Side-chain preferences of a minibinder directed at TsaE

The most distinctive residue of the site was a tryptophan, lying among surface loops that also carried a tyrosine, an arginine and a glycine-rich segment. The target was TsaE, a bacterial protein involved in the threonylcarbamoyladenosine modification of tRNA, and the binder was a helical design of 80 residues.

Target sequence: MTGRWTVASEKEMTNLAHAFYSSVRPGSVVTLNGNLGAGKTFFVKAFCKAAGVPASSSPTFAIVNSYLGEYRIYHFDFYRIKNSLELHDIGIEEYLADPEAVSFIEWADLFPDVLPKRRINIVIEETGQNSREVTIEEL

Starting binder sequence: MLEYLMELHRLREKFKTINRRIQALKKDPNGDPEELARAQAEMNETREQIWAVEEEMMARGMEVIPDYDEQKAELEELLQ

The two are predicted to dock like this:
Amino acid sequence: MTGRWTVASEKEMTNLAHAFYSSVRPGSVVTLNGNLGAGKTFFVKAFCKAAGVPASSSPTFAIVNSYLGEYRIYHFDFYRIKNSLELHDIGIEEYLADPEAVSFIEWADLFPDVLPKRRINIVIEETGQNSREVTIEEL
Amino acid sequence: MLEYLMELHRLREKFKTINRRIQALKKDPNGDPEELARAQAEMNETREQIWAVEEEMMARGMEVIPDYDEQKAELEELLQ
């Protein structure tokens, strides 16, 4: 699923995340880039809901959160990483190579060297108070 | 408590502004590489300042909400 969407509400963002869920298969790595408040975490939560992850599952301050829906979903937030040694210490390459999981990486551009060449890149840009532009591309 | 929340919000708004500048510099074909490097260094410093405030808040037994929008909304309610 590739393209560019204008999103004017949380409902429209939810609909986009659900459409993306239908297009994604286990083994995919998804990078999410966008500023604070752009909607990256909201997008991941909406995807997880479509995947059947229980609503009681909440993100923490941990480097990686793991959820179980129709398949395993890993959610990384590189915002909390001081240096790439922390990513090495958790074995991030093993997580991203898991053929049975989908991985989301927020703030992925902070540590580009750990990213696999094959990935889906999502950029969420604020274009107004309630509007976003979402770009999805396959790399 | 309110002082920490206001400082945390101030630093997060600063981070947001620096990140917008970084993205603009990356898109500009005539963008100055030294300005980009300085902006990236400033963003990292601001991020560390945010972490330091969050750590001090937690050390004082205060709750830190990781989500930007939720924390901003809580601050706005307290200021009313």

All structures were computed, and each effect reported here rests on a model's assessment of the predicted interface, not on measurement. Each mutant carried one edit to the binder and was compared with the parent, meaning the best design at that point.

1. K16Y replaced a lysine on the binder's first helix that lay against target N35 and L36, hydrogen-bonded to both and formed a salt bridge with target E126. Against the parent, the mutant was predicted to lose heavily on binding. The tyrosine kept the packing and the backbone bond to N35, but lost the bond to the L36 backbone and offered E126 only a hydrogen bond. The position probably needed a flexible, positively charged side chain.

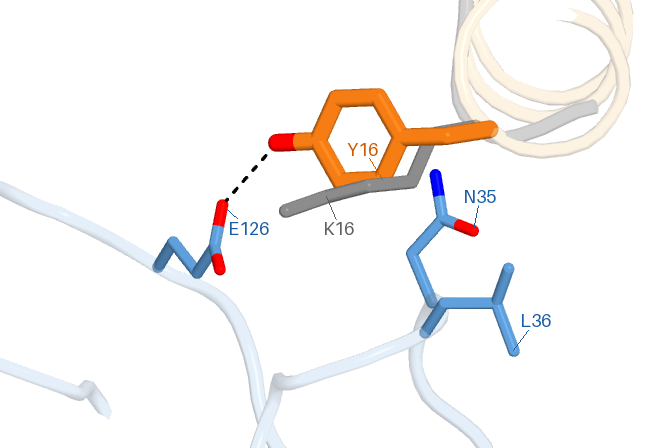
K16Y beside target N35, L36 and E126, with the old side chain in gray, the new one in orange and the target's residues in blue. Dashes in these pictures mark polar contacts in a single prediction; a bond that most other predictions lack is treated as absent in the text.

2. I50Y enlarged a second-helix isoleucine that only grazed target Y79. The prediction was that this edit would severely compromise binding. The mutant could not be placed on the target with confidence, so its contacts were unknown, although the ring may have been too large for the space beside Y79.

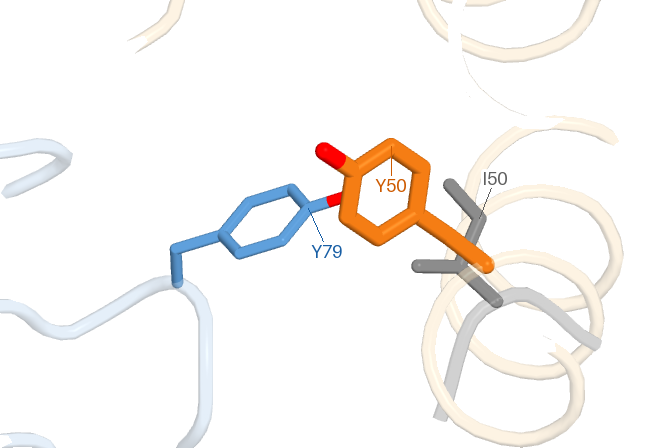
I50Y near target Y79.

3. N19E introduced an acid on the first helix, where the asparagine had rested on target N35 and hydrogen-bonded to it. In the modelled complex, the mutant bound far less favorably than the parent, and no reliable pose emerged. Glutamate cannot donate a side-chain hydrogen bond, and its charge may have been costly to bury against this loop.

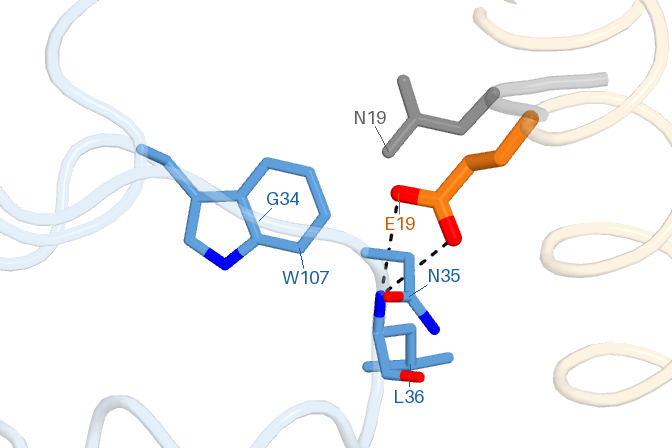
N19E with target G34, N35, L36 and W107.

4. E54V removed a second-helix glutamate that formed a salt bridge with target R80. The computed verdict was that the edit destabilized binding. The valine and binder W51 both settled against target F61, binder E55 and E70 paired with target K82 and K45 respectively, and binder R12 no longer sat near the like charge of R80. These apparent gains seemingly did not make up for the lost bridge.

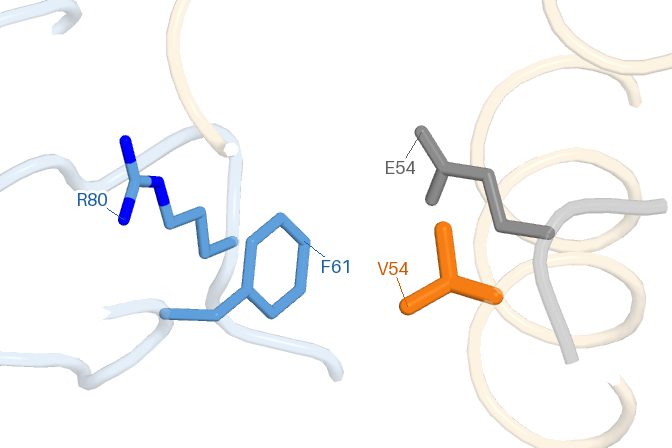
E54V with target F61 and R80.

5. E54S put a small polar residue in place of the same partner of target R80. With this edit, the binder was expected to bind less tightly. The serine made no lasting contact, although the E55 and E70 bridges reappeared, R12 was again clear of R80, and binder I50 leaned on target Y79. Since valine and serine both fell short, the missing negative charge was the likeliest cause.

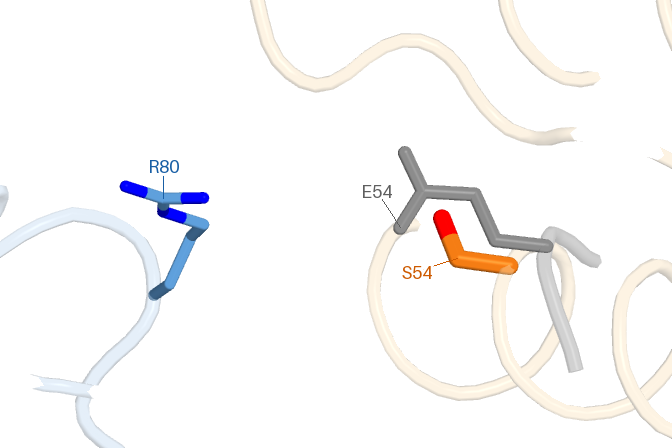
E54S near target R80.

6. Y68F removed the hydroxyl from a third-helix tyrosine that lay on target L36 and G37. The edit had essentially no predicted effect on binding, and the parent was retained. Phenylalanine covered the same residues, suggesting that the ring made the contact and the hydroxyl added little.

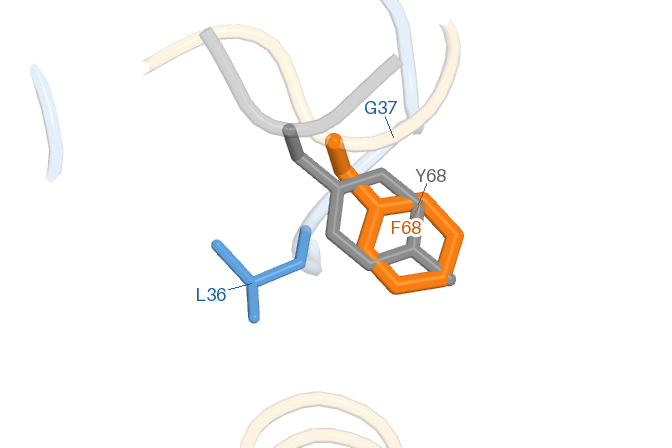
Y68F against target L36 and G37.

7. D67A trimmed an aspartate in the loop before the binder's third helix, where it had only brushed target T41. The mutant likely tied with the parent on predicted binding and was not adopted. Alanine made no persistent contact, as would suit a peripheral position with little to lose.

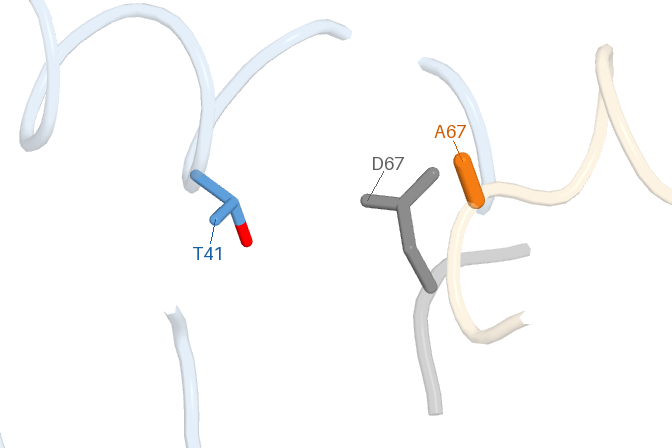
D67A near target T41.

8. R47L replaced a second-helix arginine that packed against target Y79 and hydrogen-bonded to the backbone of Y79 and I81. According to the model, binding would probably be compromised. Leucine preserved the packing but could not form those bonds. Binder P66 gained a backbone hydrogen bond to target R80, and binder E70 a salt bridge with target K45, yet neither appeared to replace the arginine's hold on the main chain.

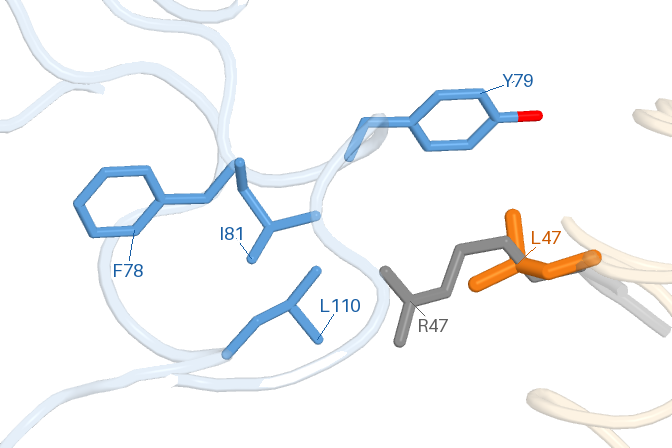
R47L with target F78, Y79, I81 and L110.

9. K16R exchanged one base for another at the position that engaged target N35, L36 and E126. In the modelled complex, the mutant bound more favorably, and it became the parent. Arginine made the same kinds of contact with the same residues, so the contacts alone did not explain the gain. Its broad guanidinium group may have bridged the L36 backbone and E126 with better geometry, while keeping the charge that tyrosine had lacked.

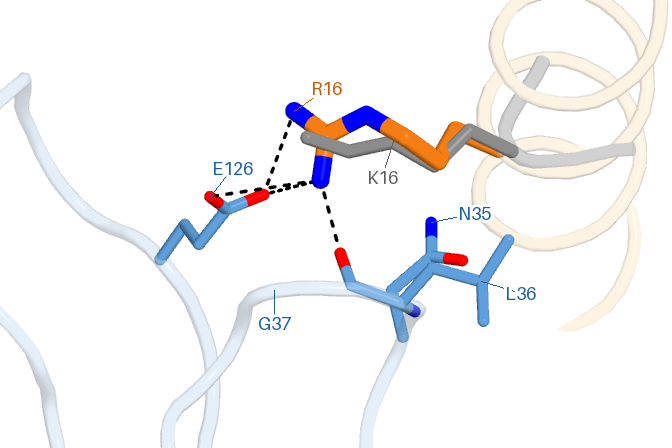
K16R with target N35, L36, G37 and E126.

10. E54Y placed an aromatic ring where the glutamate had paired with target R80. The edit was predicted to be strongly destabilizing for binding, and the mutant had no dependable pose. Like valine and serine, tyrosine gave up the charge, and its bulk may have added crowding that the smaller residues avoided.

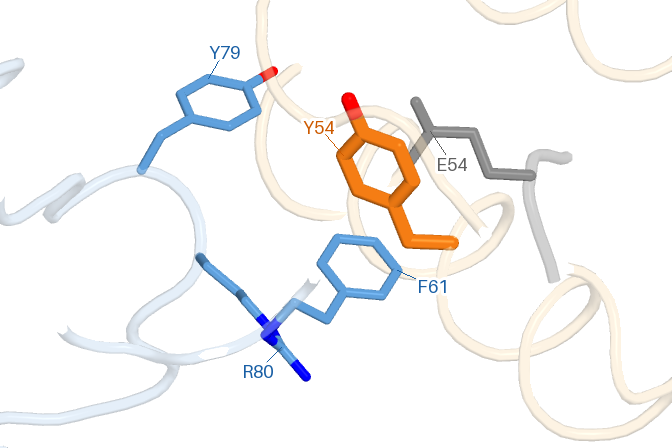
E54Y with target F61, Y79 and R80.

11. N19F substituted a hydrophobic ring for the asparagine that hydrogen-bonded to target N35. The binder was expected to bind more tightly, and the edit was carried forward alongside K16R. The hydrogen bond disappeared, but phenylalanine spread across target G34, N35 and W107. Covering the tryptophan and the flat face of the adjoining loop was probably worth more than the polar contact, which would also help explain why glutamate had fared poorly.

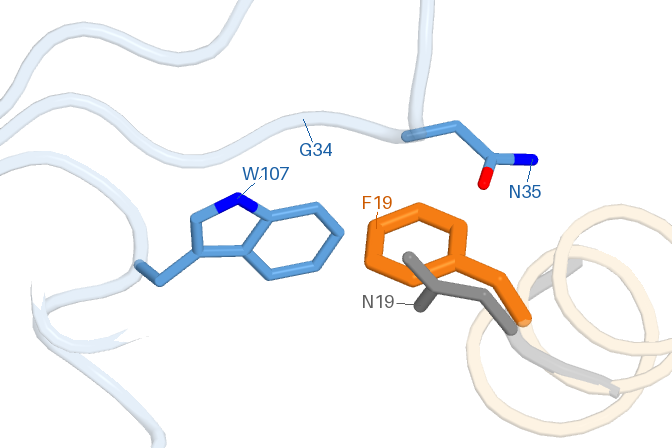
N19F against target G34, N35 and W107.

12. D69T neutralized a third-helix aspartate that lay just within reach of target G37. No appreciable effect on binding was predicted, and the parent stood. Threonine remained equally marginal to G37, so removing the charge was apparently not enough to matter.

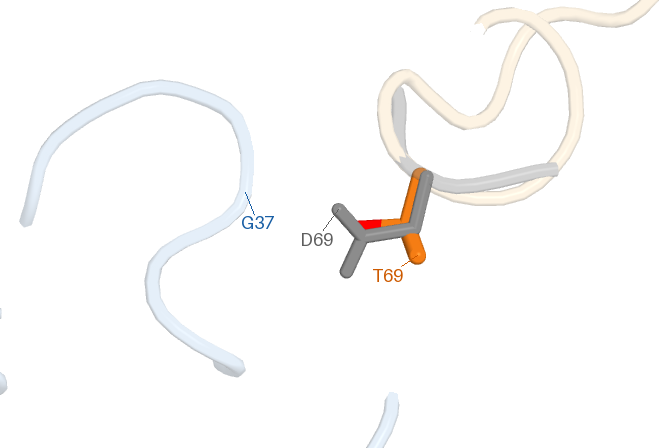
D69T near target G37.

13. F19Q returned an amide to the position where phenylalanine covered target G34, N35 and W107. Against the parent, the mutant was predicted to lose by a wide margin. Glutamine still touched N35 and W107 and hydrogen-bonded to the backbone of target L36, but it left G34 uncovered. Binder R16 also lost its packing and backbone bond with N35, suggesting that the ring had helped to seat its neighbor as well.

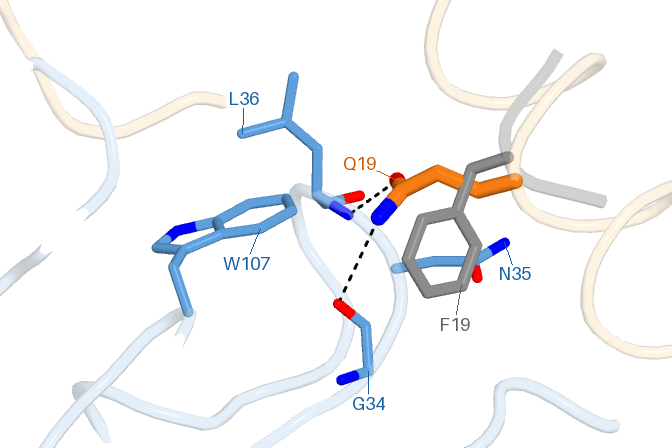
F19Q with target G34, N35, L36 and W107.

14. M43Q made polar a second-helix methionine that had only slight contact with target L110. Predicted binding was practically untouched, and the edit was not kept. Glutamine found no stable partner, and the contact it gave up had probably been too slight to count.

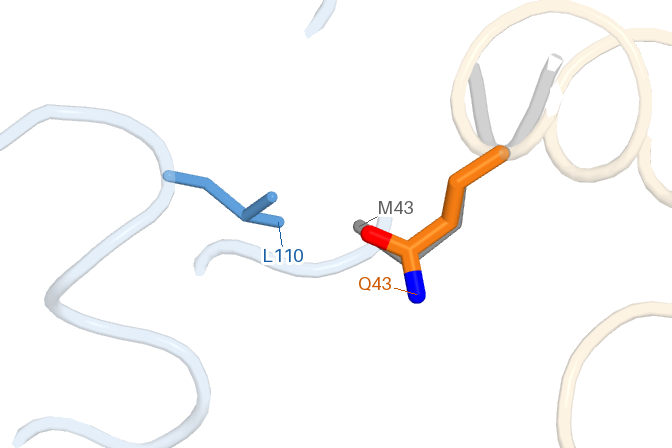
M43Q near target L110.

15. R47Y exchanged the arginine that bonded to the backbone of target Y79 and I81 for a tyrosine. In the model, the mutant bound far less favorably than the parent and could not be docked reliably. A rigid ring with a lone hydroxyl was presumably unable to reproduce the arginine's bonds, and may have fitted the space less well than leucine.

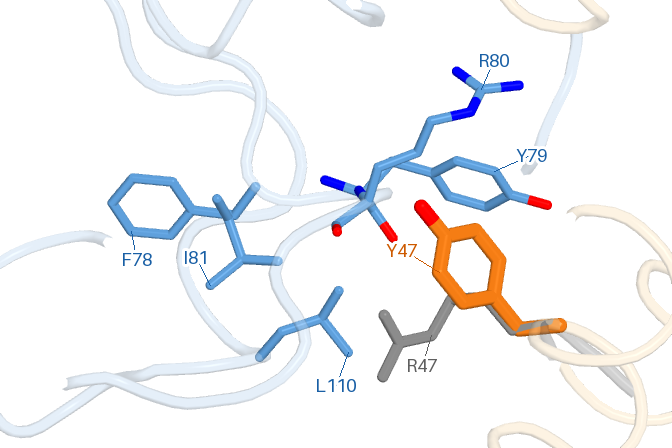
R47Y, superimposed on the parent's pose, with target F78, Y79, R80, I81 and L110.

16. W51Q replaced a second-helix tryptophan that lay across target Y79, R80 and K82. The edit was computed to destabilize binding. Glutamine hydrogen-bonded to the Y79 backbone and the bridges from binder E55 and E70 to target K82 and K45 returned, while binder P66 lost its contact with target T60. The new polar contacts probably could not match the surface that the indole had buried.

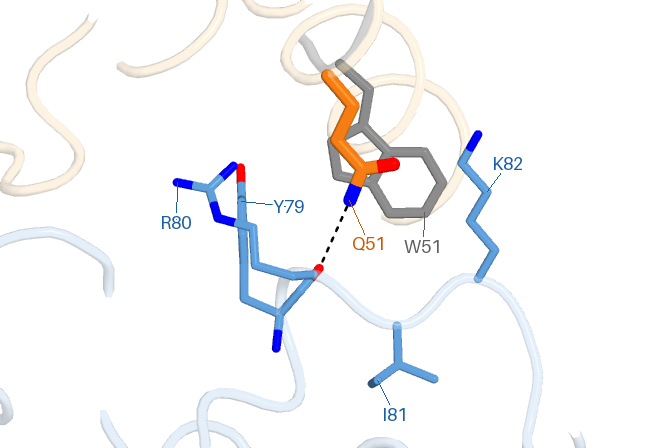
W51Q with target Y79, R80, I81 and K82.

17. D69N converted the aspartate at the fringe of target G37 into its amide. With this edit, the binder was expected to bind more tightly, and the mutant became the parent. Asparagine formed a hydrogen bond to the G37 backbone. Because threonine had removed the charge without benefit, the gain was more plausibly due to an amide with the right reach for that bond.

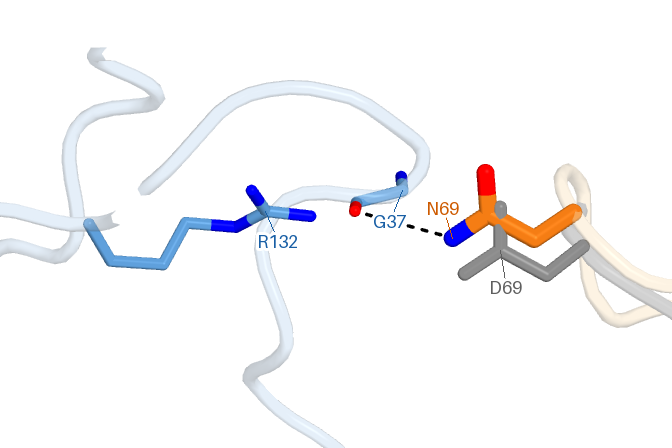
D69N with target G37 and R132.

18. R47A cut back to a methyl group the arginine that packed on target Y79 and bonded to the Y79 and I81 backbone. The predicted effect was highly unfavorable, and no trustworthy pose was obtained. Alanine presumably forfeited both the hydrogen bonds and the packing that leucine had preserved, which would account for the larger loss.

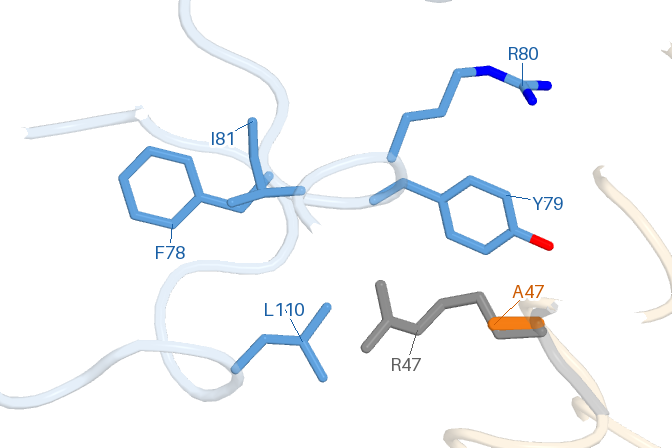
R47A, superimposed on the parent's pose, with target F78, Y79, R80, I81 and L110.

19. R47Y was made again, now in the parent carrying D69N, replacing the same arginine at target Y79 and I81. The mutant was predicted to lose heavily on binding, and its placement was once more uncertain. The added bond at target G37 apparently could not offset the loss of the arginine.

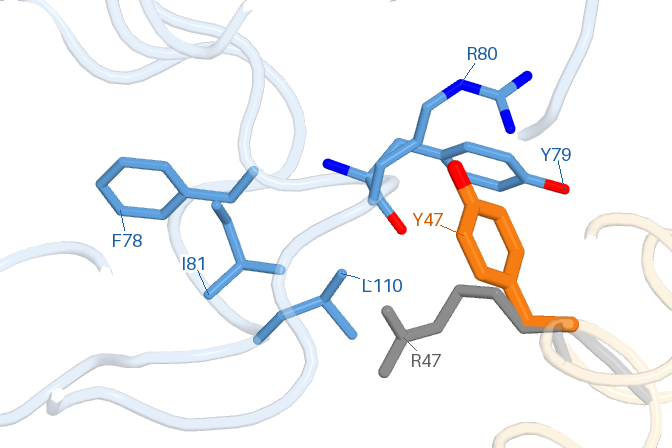
R47Y, superimposed on the pose of the D69N parent, with target F78, Y79, R80, I81 and L110.

The best design overall was K16R/N19F/D69N. It was predicted to bind far better than the starting design, and its interface was modelled with confidence.

Final binder sequence: MLEYLMELHRLREKFRTIFRRIQALKKDPNGDPEELARAQAEMNETREQIWAVEEEMMARGMEVIPDYNEQKAELEELLQ

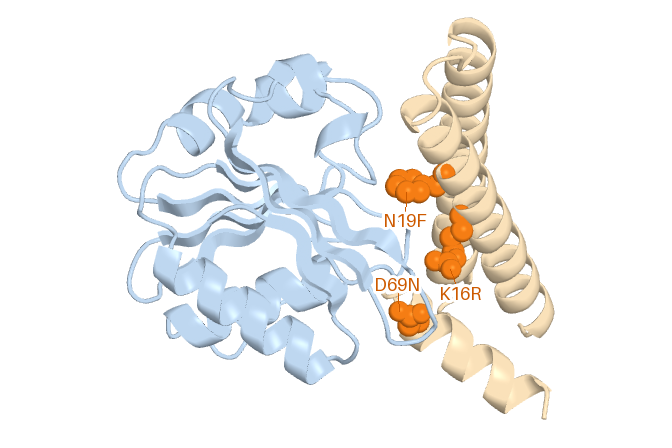
The final complex, with the target in pale blue, the binder in pale orange and the side chains that differ from the start as orange spheres.

Taken together, the predictions favored a binder that gripped two regions of TsaE. At the target's G34 to G37 loop, they favored arginine at binder position 16 to reach the L36 backbone and E126, phenylalanine at 19 to cover the loop and W107, and asparagine at 69 to bond to G37. Either tyrosine or phenylalanine served at 68. At the target's Y79 to K82 loop, they favored arginine at binder position 47 for the backbone bonds, tryptophan at 51 for broad packing, and glutamate at 54 opposite R80. Binder F15 lay between the regions, against target L36, Y79 and W107, but was never varied.

The predictions argued against tyrosine at binder positions 16, 47, 50 and 54, glutamate or glutamine at 19, and giving up R47, W51 or E54, even where new salt bridges appeared elsewhere. The edits tried at the peripheral positions 43 and 67 made little predicted difference.